The surface that this nanobody covered on the ribonuclease P protein component from Candidatus Saccharibacteria ran along a helix bearing glutamates, a glutamine and several small residues, then continued onto the loop at the C-terminus. All structures and binding outcomes here were predicted by computation, and none was measured.

Target sequence: MLERRFRFHGQGGLRWLYRKGRSVSNQHMSLKYSRNASRVHSRFTVVVTKKVYKAAAKRNRIRRRVYEIVRRHWQQIEAPYDIALTVRDPLALVMPPEELSQAVLGLLASARLLKNQQVEGGLK

Starting nanobody: QVQLVESGGGLVQAGGSLRLSCAASGYNLSYYPLGWFRQAPGKEREGVAAMLDFFGKILYADSVKGRFTISRDKGKNTVYLQMDSLKPEDTATYYCAAGLILPRRIKFAHWGQGTQVTVSS

This is the structural model for those sequences.
């Protein structure tokens, strides 16, 4: 689970991010992000609304799945950014772990929020 | 089940062209780094091209730069390798691969069965 100090809280910051932040999307989720030079660390939140699932337990499971992916890659995520990931697709509850991970990481990469990666297989 | 299937290989004269295709089933290629590899008899498998368009990178082996082009068609869940100005040393089995983004590396973890390319003098 991503540490609490790296998650952001409060409606004011979220509203500003949705108004002014840059965006990337895929068929399951969207990412809003903005550089926050007043901070040292990035902040991340996962949004799952009742439109996706009415049951809170199902929404919380989706959040946990995404936060665990983010936690594993935290050192590879650029800082300092405010980042909100909104899950729109109920398939995120049951999507195979590898596919969910690649969908999340692909969005972060498309936003240029993942640091450089070494490519295996001899290509430079 | 996740599967990658290559096609488009064959016999071609030196200087000719071929276009390889790789179709995916069981997962969406748009979430994966994509690559082409090749293996000649008695040699180790080597990277030919990789499409890391999420990271803004396309990589080629030095031996194929300017002659080969990797591309994808997101609507068809397909990756391509256009091979121009082919040389006899390009003769190999060509493999399509999908990569995983891991904490410190990209590892090609899903592989097709391969398609033979033979370039005659």
């Amino acid at each position: 689970m991503l540490e609490r100090r790296f998650r952001f809280h409060g409606q004011g910051g979220l509203r500003w991010l949705y108004r002014k932040g840059r965006s990337v999307s895929n068929q399951h989720m969207s990412l809003k992000y903005s550089r926050n030079a007043s901070r040292v660390h990035s902040r991340f939140t996962v949004v799952v609304t009742k439109k996706v699932y009415k049951a809170a337990a199902k929404r919380n499971r989706i959040r946990r799945r995404v936060y665990e992916i983010v936690r594993r890659h935290w050192q590879q995520i650029e800082a300092p950014y405010d980042i909100a990931l909104t899950v729109r697709d109920p398939l995120a509850l049951v999507m195979p772990p590898e596919e969910l991970s690649q969908a999340v990481l692909g969005l972060l990469a498309s936003a240029r929020l993942l640091k450089n990666q070494q490519v295996e297989g001899g290509l430079k | 089940q996740v599967q990658l299937v290559e096609s488009g290989g064959g016999l071609v004269q030196a200087g000719g062209s071929l276009r390889l295709s790789c179709a995916a089933s069981g997962y969406n290629l748009s979430y994966y780094p994509l690559g082409w590899f090749r293996q000649a008899p008695g040699k180790e498998r080597e990277g030919v091209a990789a499409m890391l368009d999420f990271f803004g990178k396309i990589l080629y082996a030095d031996s194929v730069k300017g002659r080969f082009t990797i591309s994808r068609d997101k609507g068809k869940n397909t990756v391509y390798l256009q091979m121009d100005s082919l040389k006899p040393e390009d003769t190999a089995t060509y493999y399509c691969a999908a990569g995983l983004i891991l904490p410190r590396r990209i590892k090609f973890a899903h592989w097709g069965q391969g398609t033979q390319v033979t370039v005659s003098s």

Numbering runs sequentially along each chain, without an antibody scheme. Initially, the binder's CDR1 and CDR3 loops gathered around target Glu98 and Gln102, CDR2 lay further along the helix, and CDR3 also paired its backbone with target Gln118 and Glu120. Each design was made from, and compared with, the best so far, called the working design.

The first design, Arg104Gly in CDR3, was predicted to bind more tightly. Arginine had only grazed the target, whereas glycine made backbone hydrogen bonds with target Gln117 and Gln118. Its flexibility may have helped the loops pair, and the replacement was kept.

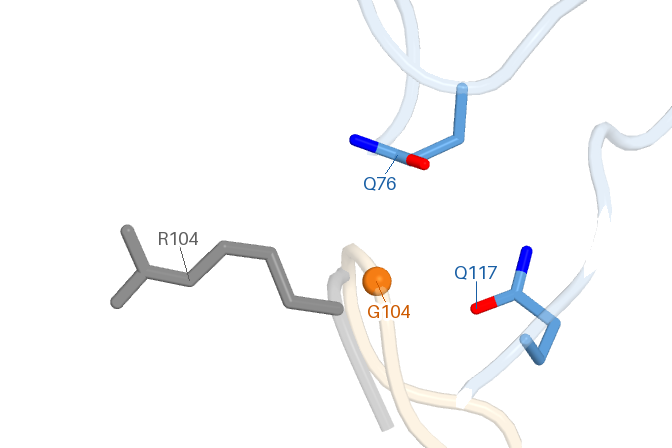
Arg104Gly beside target Gln76 and Gln117, with the old side chain gray, the new one orange and target residues blue. Here and below, any dashes link polar atoms that lie close in one sampled model; the text follows the consensus of the predictions, so the two can differ.

Ser30Asn and Tyr32Phe in CDR1, with Phe54Ala in CDR2, also tightened predicted binding. Position 30 had no steady contact either way. Without its hydroxyl, ring 32 lost a hydrogen bond to target Glu98 and lay against Glu99 and Gln102. Binder Ala54 still touched target Gly106 and gained a backbone hydrogen bond with Ser110. All three were carried forward, their separate contributions unknown.

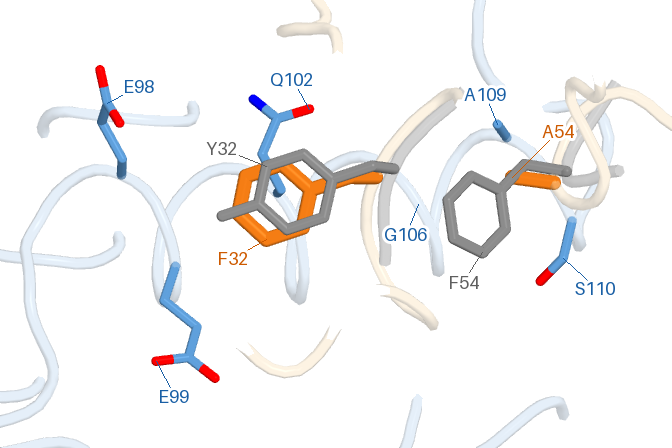
Tyr32Phe and Phe54Ala along target Glu98, Glu99, Gln102, Gly106 and Ser110.

With Tyr31Lys in CDR1 and Ile101Val and Gly104Gln in CDR3, the nanobody was predicted to bind far more weakly. Binder Tyr31 had hydrogen-bonded to target His28, and binder Ile101 had rested on target Gln102 and Leu105. The variant could not be placed reliably, so no new contacts could explain the loss, and it was dropped.

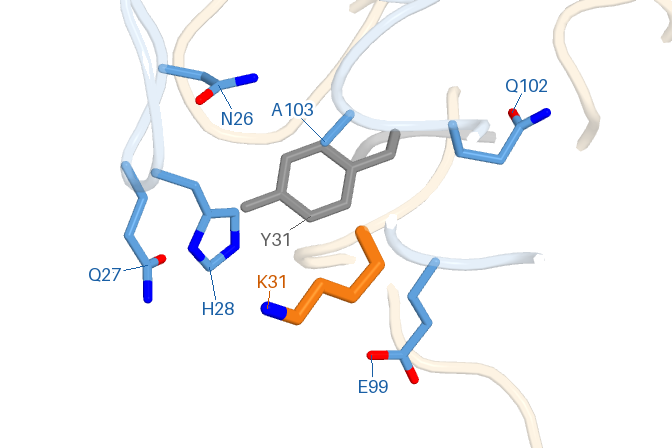
Tyr31Lys with target Asn26, His28, Glu99, Gln102 and Ala103.

Lys57Asn in CDR2 weakened predicted binding greatly and was discarded. Lysine had brushed target Asn116, and asparagine merely brushed Arg112, which explained little. However, binder Ala54 lost its hold on target Gly106 and Ser110, suggesting a wider shift.

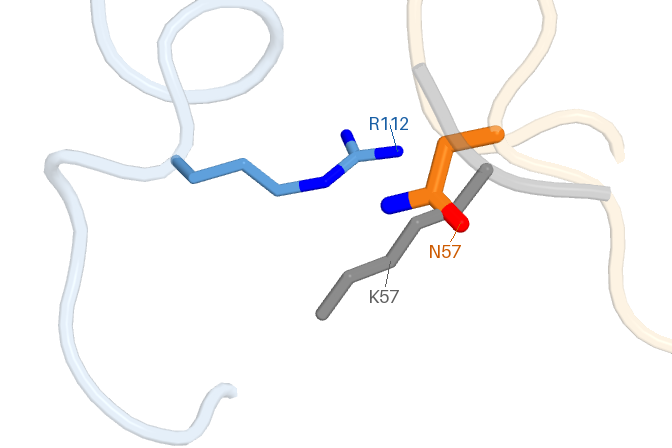
Lys57Asn near target Arg112, with the old binder laid onto the new pose.

The design carrying Leu100Ala in CDR3 was predicted to bind much more weakly. Leucine had packed against target Glu98 and Gln102, which alanine scarcely reached. Even polar side chains have carbon stems that a hydrophobic neighbor can cover, and a methyl group was probably too short. Leucine stayed.

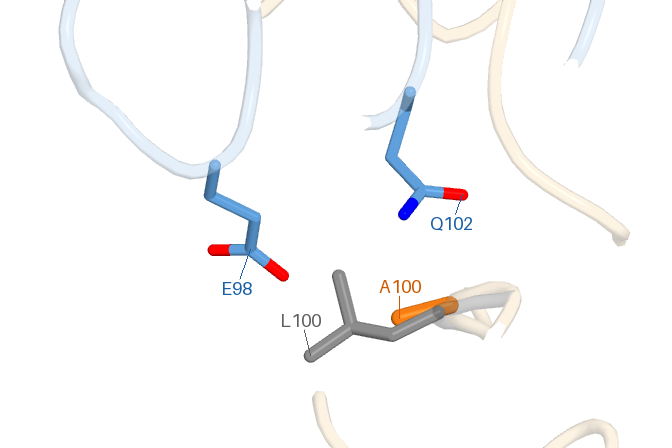
Leu100Ala opposite target Glu98 and Gln102.

Pairing Phe32Gly with Leu100Met gave far weaker predicted binding too. Glycine lost the ring's contacts with target Glu99 and Gln102, while methionine kept Glu98 but not Gln102. Binder Tyr27 also lost contact with both glutamates. Packing over the helix had apparently thinned, and neither replacement was kept.

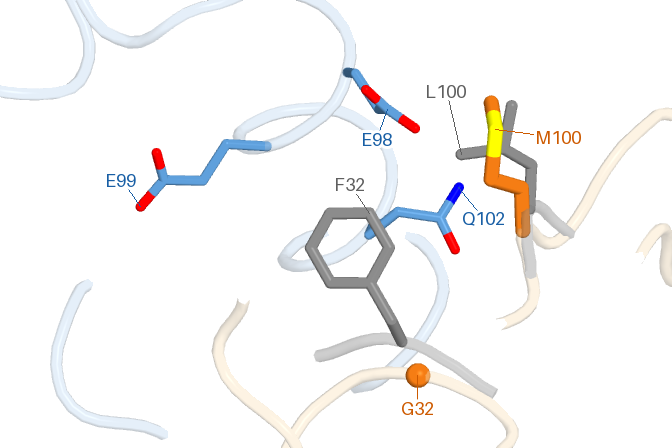
Phe32Gly and Leu100Met over target Glu98, Glu99 and Gln102.

Next, Tyr27Phe and Pro33Arg in CDR1 produced a design expected to bind far more weakly. Tyrosine had covered target Pro96, Glu98 and Glu99 and hydrogen-bonded to Glu98; phenylalanine made no lasting contact. Arginine gained a hydrogen bond to target Gln117, but losing the hydroxyl, proline's rigidity or both may have cost more. The working design stood.

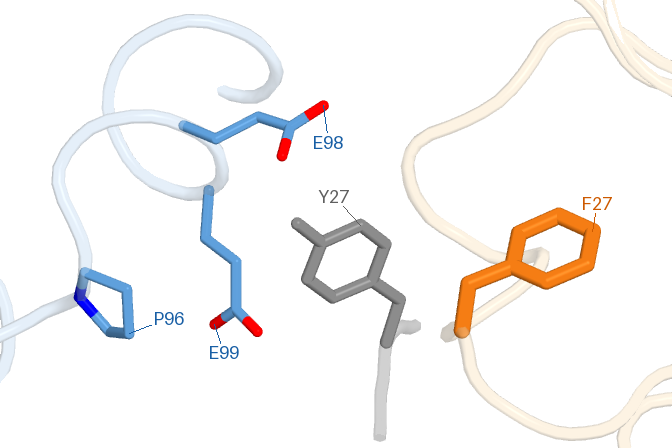
Tyr27Phe beside target Pro96, Glu98 and Glu99.

Predicted binding fell sharply with Phe32Tyr, Ala54Leu and Phe55Leu, which were set aside. Binder Tyr32 regained its hydrogen bond to target Glu98 as binder Tyr27 lost its own, possibly through competition. In CDR2, Leu54 kept the backbone bond to target Ser110 but left Gly106, and binder Leu55 missed target Leu114, which the larger ring had reached.

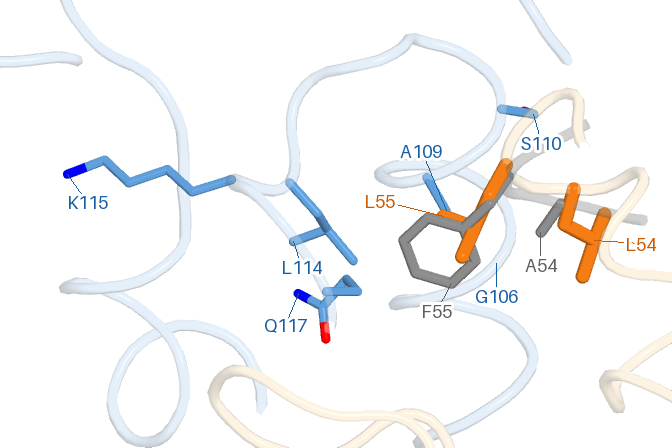
Ala54Leu and Phe55Leu near target Gly106, Ala109, Ser110, Leu114 and Gln117.

Arg105Leu in CDR3 left predicted binding about the same. A salt bridge to target Glu120 gave way to packing against Gln118 and Glu120, while the backbone bond to Gln117 survived. The charge therefore seemed replaceable, although the working design retained arginine.

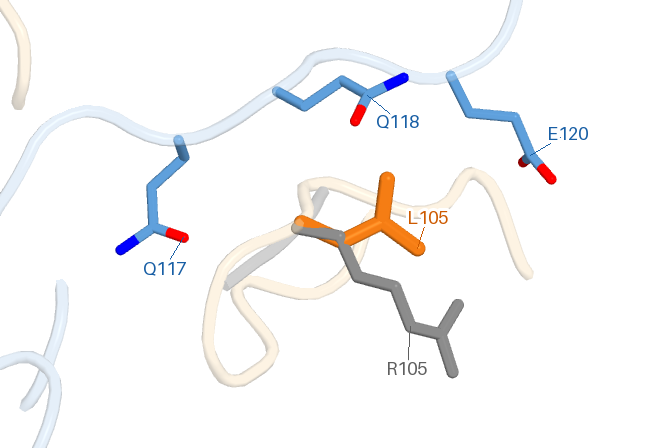
Arg105Leu alongside target Gln117, Gln118 and Glu120.

The Phe55Trp design was predicted to bind about as tightly as the working design. Both rings lay against target Ala109, Leu114 and Gln117, and tryptophan added a hydrogen bond to the Leu114 backbone. Such a bond can simply replace one to water, perhaps explaining the lack of gain. Phenylalanine remained.

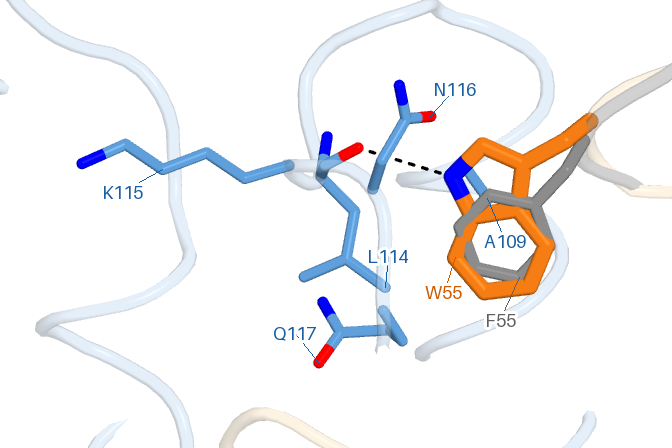
Phe55Trp among target Ala109, Leu114 and Gln117.

Tyr31Asn in CDR1 and Asp53Glu in CDR2 yielded a nanobody predicted to bind more tightly, which became the working design. Asparagine kept contact with target Gln102 and Ala103 but gave up Asn26, His28 and Glu99. Neither acid at position 53 touched the target steadily. Although framework Phe37 of the binder gained contact with target Gly121, the contacts did not clearly explain the improvement.

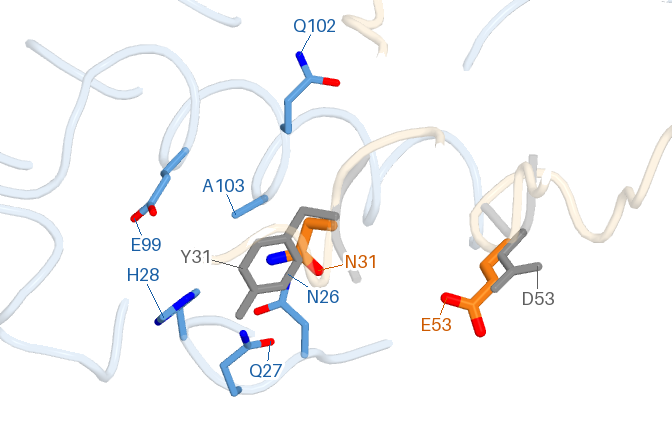
Tyr31Asn and Asp53Glu with target Asn26, His28, Glu99, Gln102 and Ala103.

After Asn30Lys in CDR1 and Leu59Arg in CDR2, the design was predicted to bind more weakly. Either residue at position 30 only skimmed target Gln27. Leucine had touched target Leu123 and Lys124, but arginine kept only Lys124, plausibly sacrificing a hydrophobic contact while bringing like charges together. Both replacements were dropped.

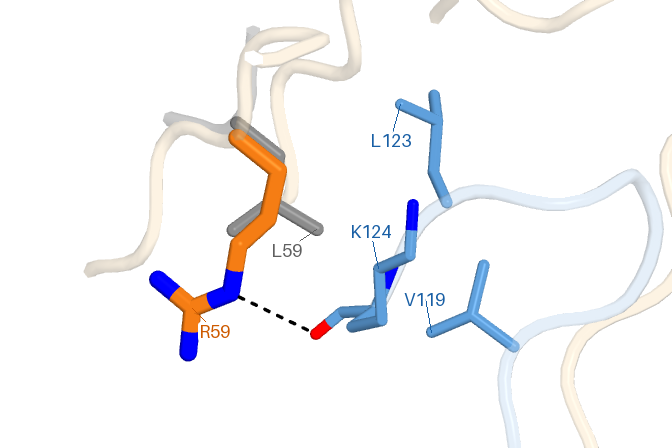
Leu59Arg near target Val119, Leu123 and Lys124.

Combining Asn31Thr and Pro33Leu in CDR1 with Gly99Asn in CDR3 made predicted binding much weaker. Threonine exchanged target Ala103 for Gly106, while binder positions 33 and 99 had little contact before or after. Binder Tyr27, Asn28 and Phe32 lost contacts with the target glutamates, suggesting that CDR1 had been displaced. None of these replacements was retained.

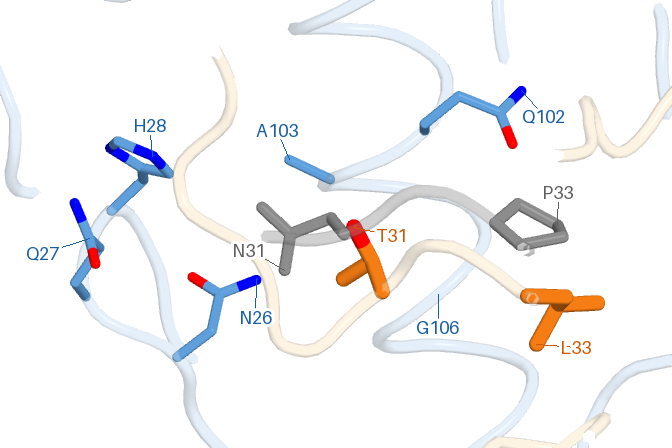
Asn31Thr and Pro33Leu with target His28, Gln102, Ala103 and Gly106.

A design with Phe32Asn, Pro103Leu and Gly104Gln was predicted to bind far more weakly and was not adopted. Both new CDR3 side chains reached target Gln76, and glutamine preserved the backbone bonds of position 104, so those did not require glycine. Asparagine, however, lost the ring's packing against target Glu98, Glu99 and Gln102, and binder Tyr27 loosened too. Damage in CDR1 was a plausible cause, though not isolated.

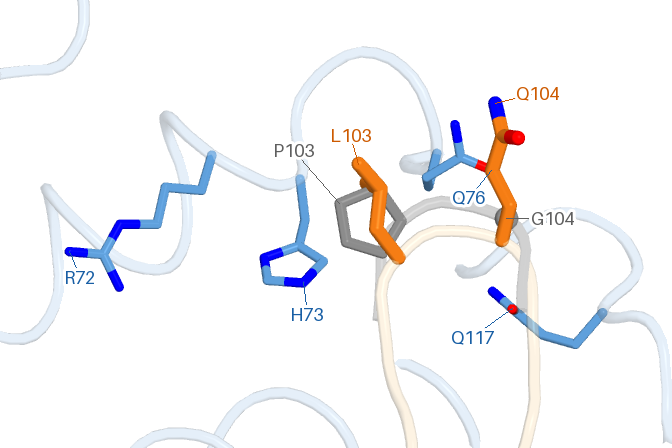
Pro103Leu and Gly104Gln beside target Arg72, His73, Gln76 and Gln117.

Leu52Phe in CDR2 and Leu102Ser in CDR3 weakened predicted binding and were left out. Phenylalanine settled against target Val119, which leucine had hardly touched, while serine lost faint contacts with target His73 and Gln117. Binder Ile106 lost target Val119 and binder Gly104 its bond to target Gln117, so the added packing may have come at CDR3's expense.

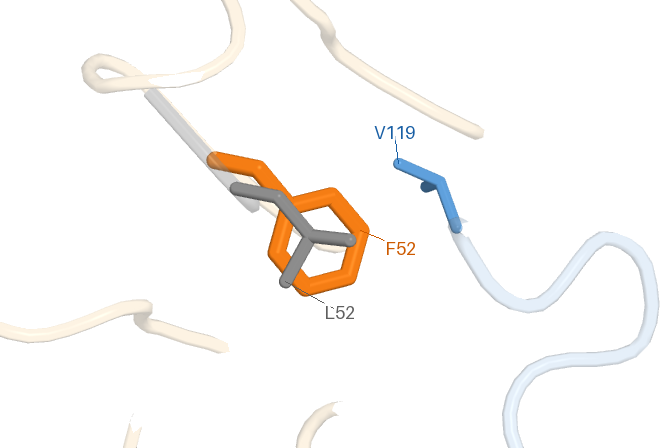
Leu52Phe next to target Val119.

The best design overall carried Ser30Asn, Tyr31Asn, Tyr32Phe, Asp53Glu, Phe54Ala and Arg104Gly. It was predicted to bind far more tightly than the start, with a confidently modelled interface.

Final sequence: QVQLVESGGGLVQAGGSLRLSCAASGYNLNNFPLGWFRQAPGKEREGVAAMLEAFGKILYADSVKGRFTISRDKGKNTVYLQMDSLKPEDTATYYCAAGLILPGRIKFAHWGQGTQVTVSS

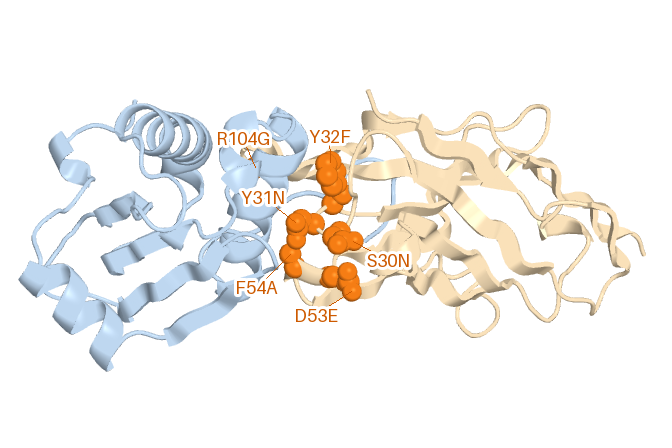
The final complex, with the target pale blue, the binder pale orange and side chains differing from the start as orange spheres.

Against this target, the predictions favored covering the helix at Glu98, Glu99 and Gln102 with sizeable side chains: a hydrogen-bonding tyrosine at binder position 27, phenylalanine at 32 and leucine at 100, with Ile101 alongside. The smaller asparagine sufficed at 31. In CDR2 they favored a small residue at 54, an aromatic ring at 55, lysine at 57 and hydrophobic leucine at 59. The target's C-terminal loop was held largely through the backbone of binder residues 104 to 106, with glycine preferred to arginine at 104 and charge optional at 105. The predictions argued against shortening binder Leu100, putting asparagine at 57, and combinations that removed the ring at 32 or Pro33. Many designs with weaker predicted binding lost contacts at binder Tyr27 even when it was unchanged, making it worth checking after any replacement.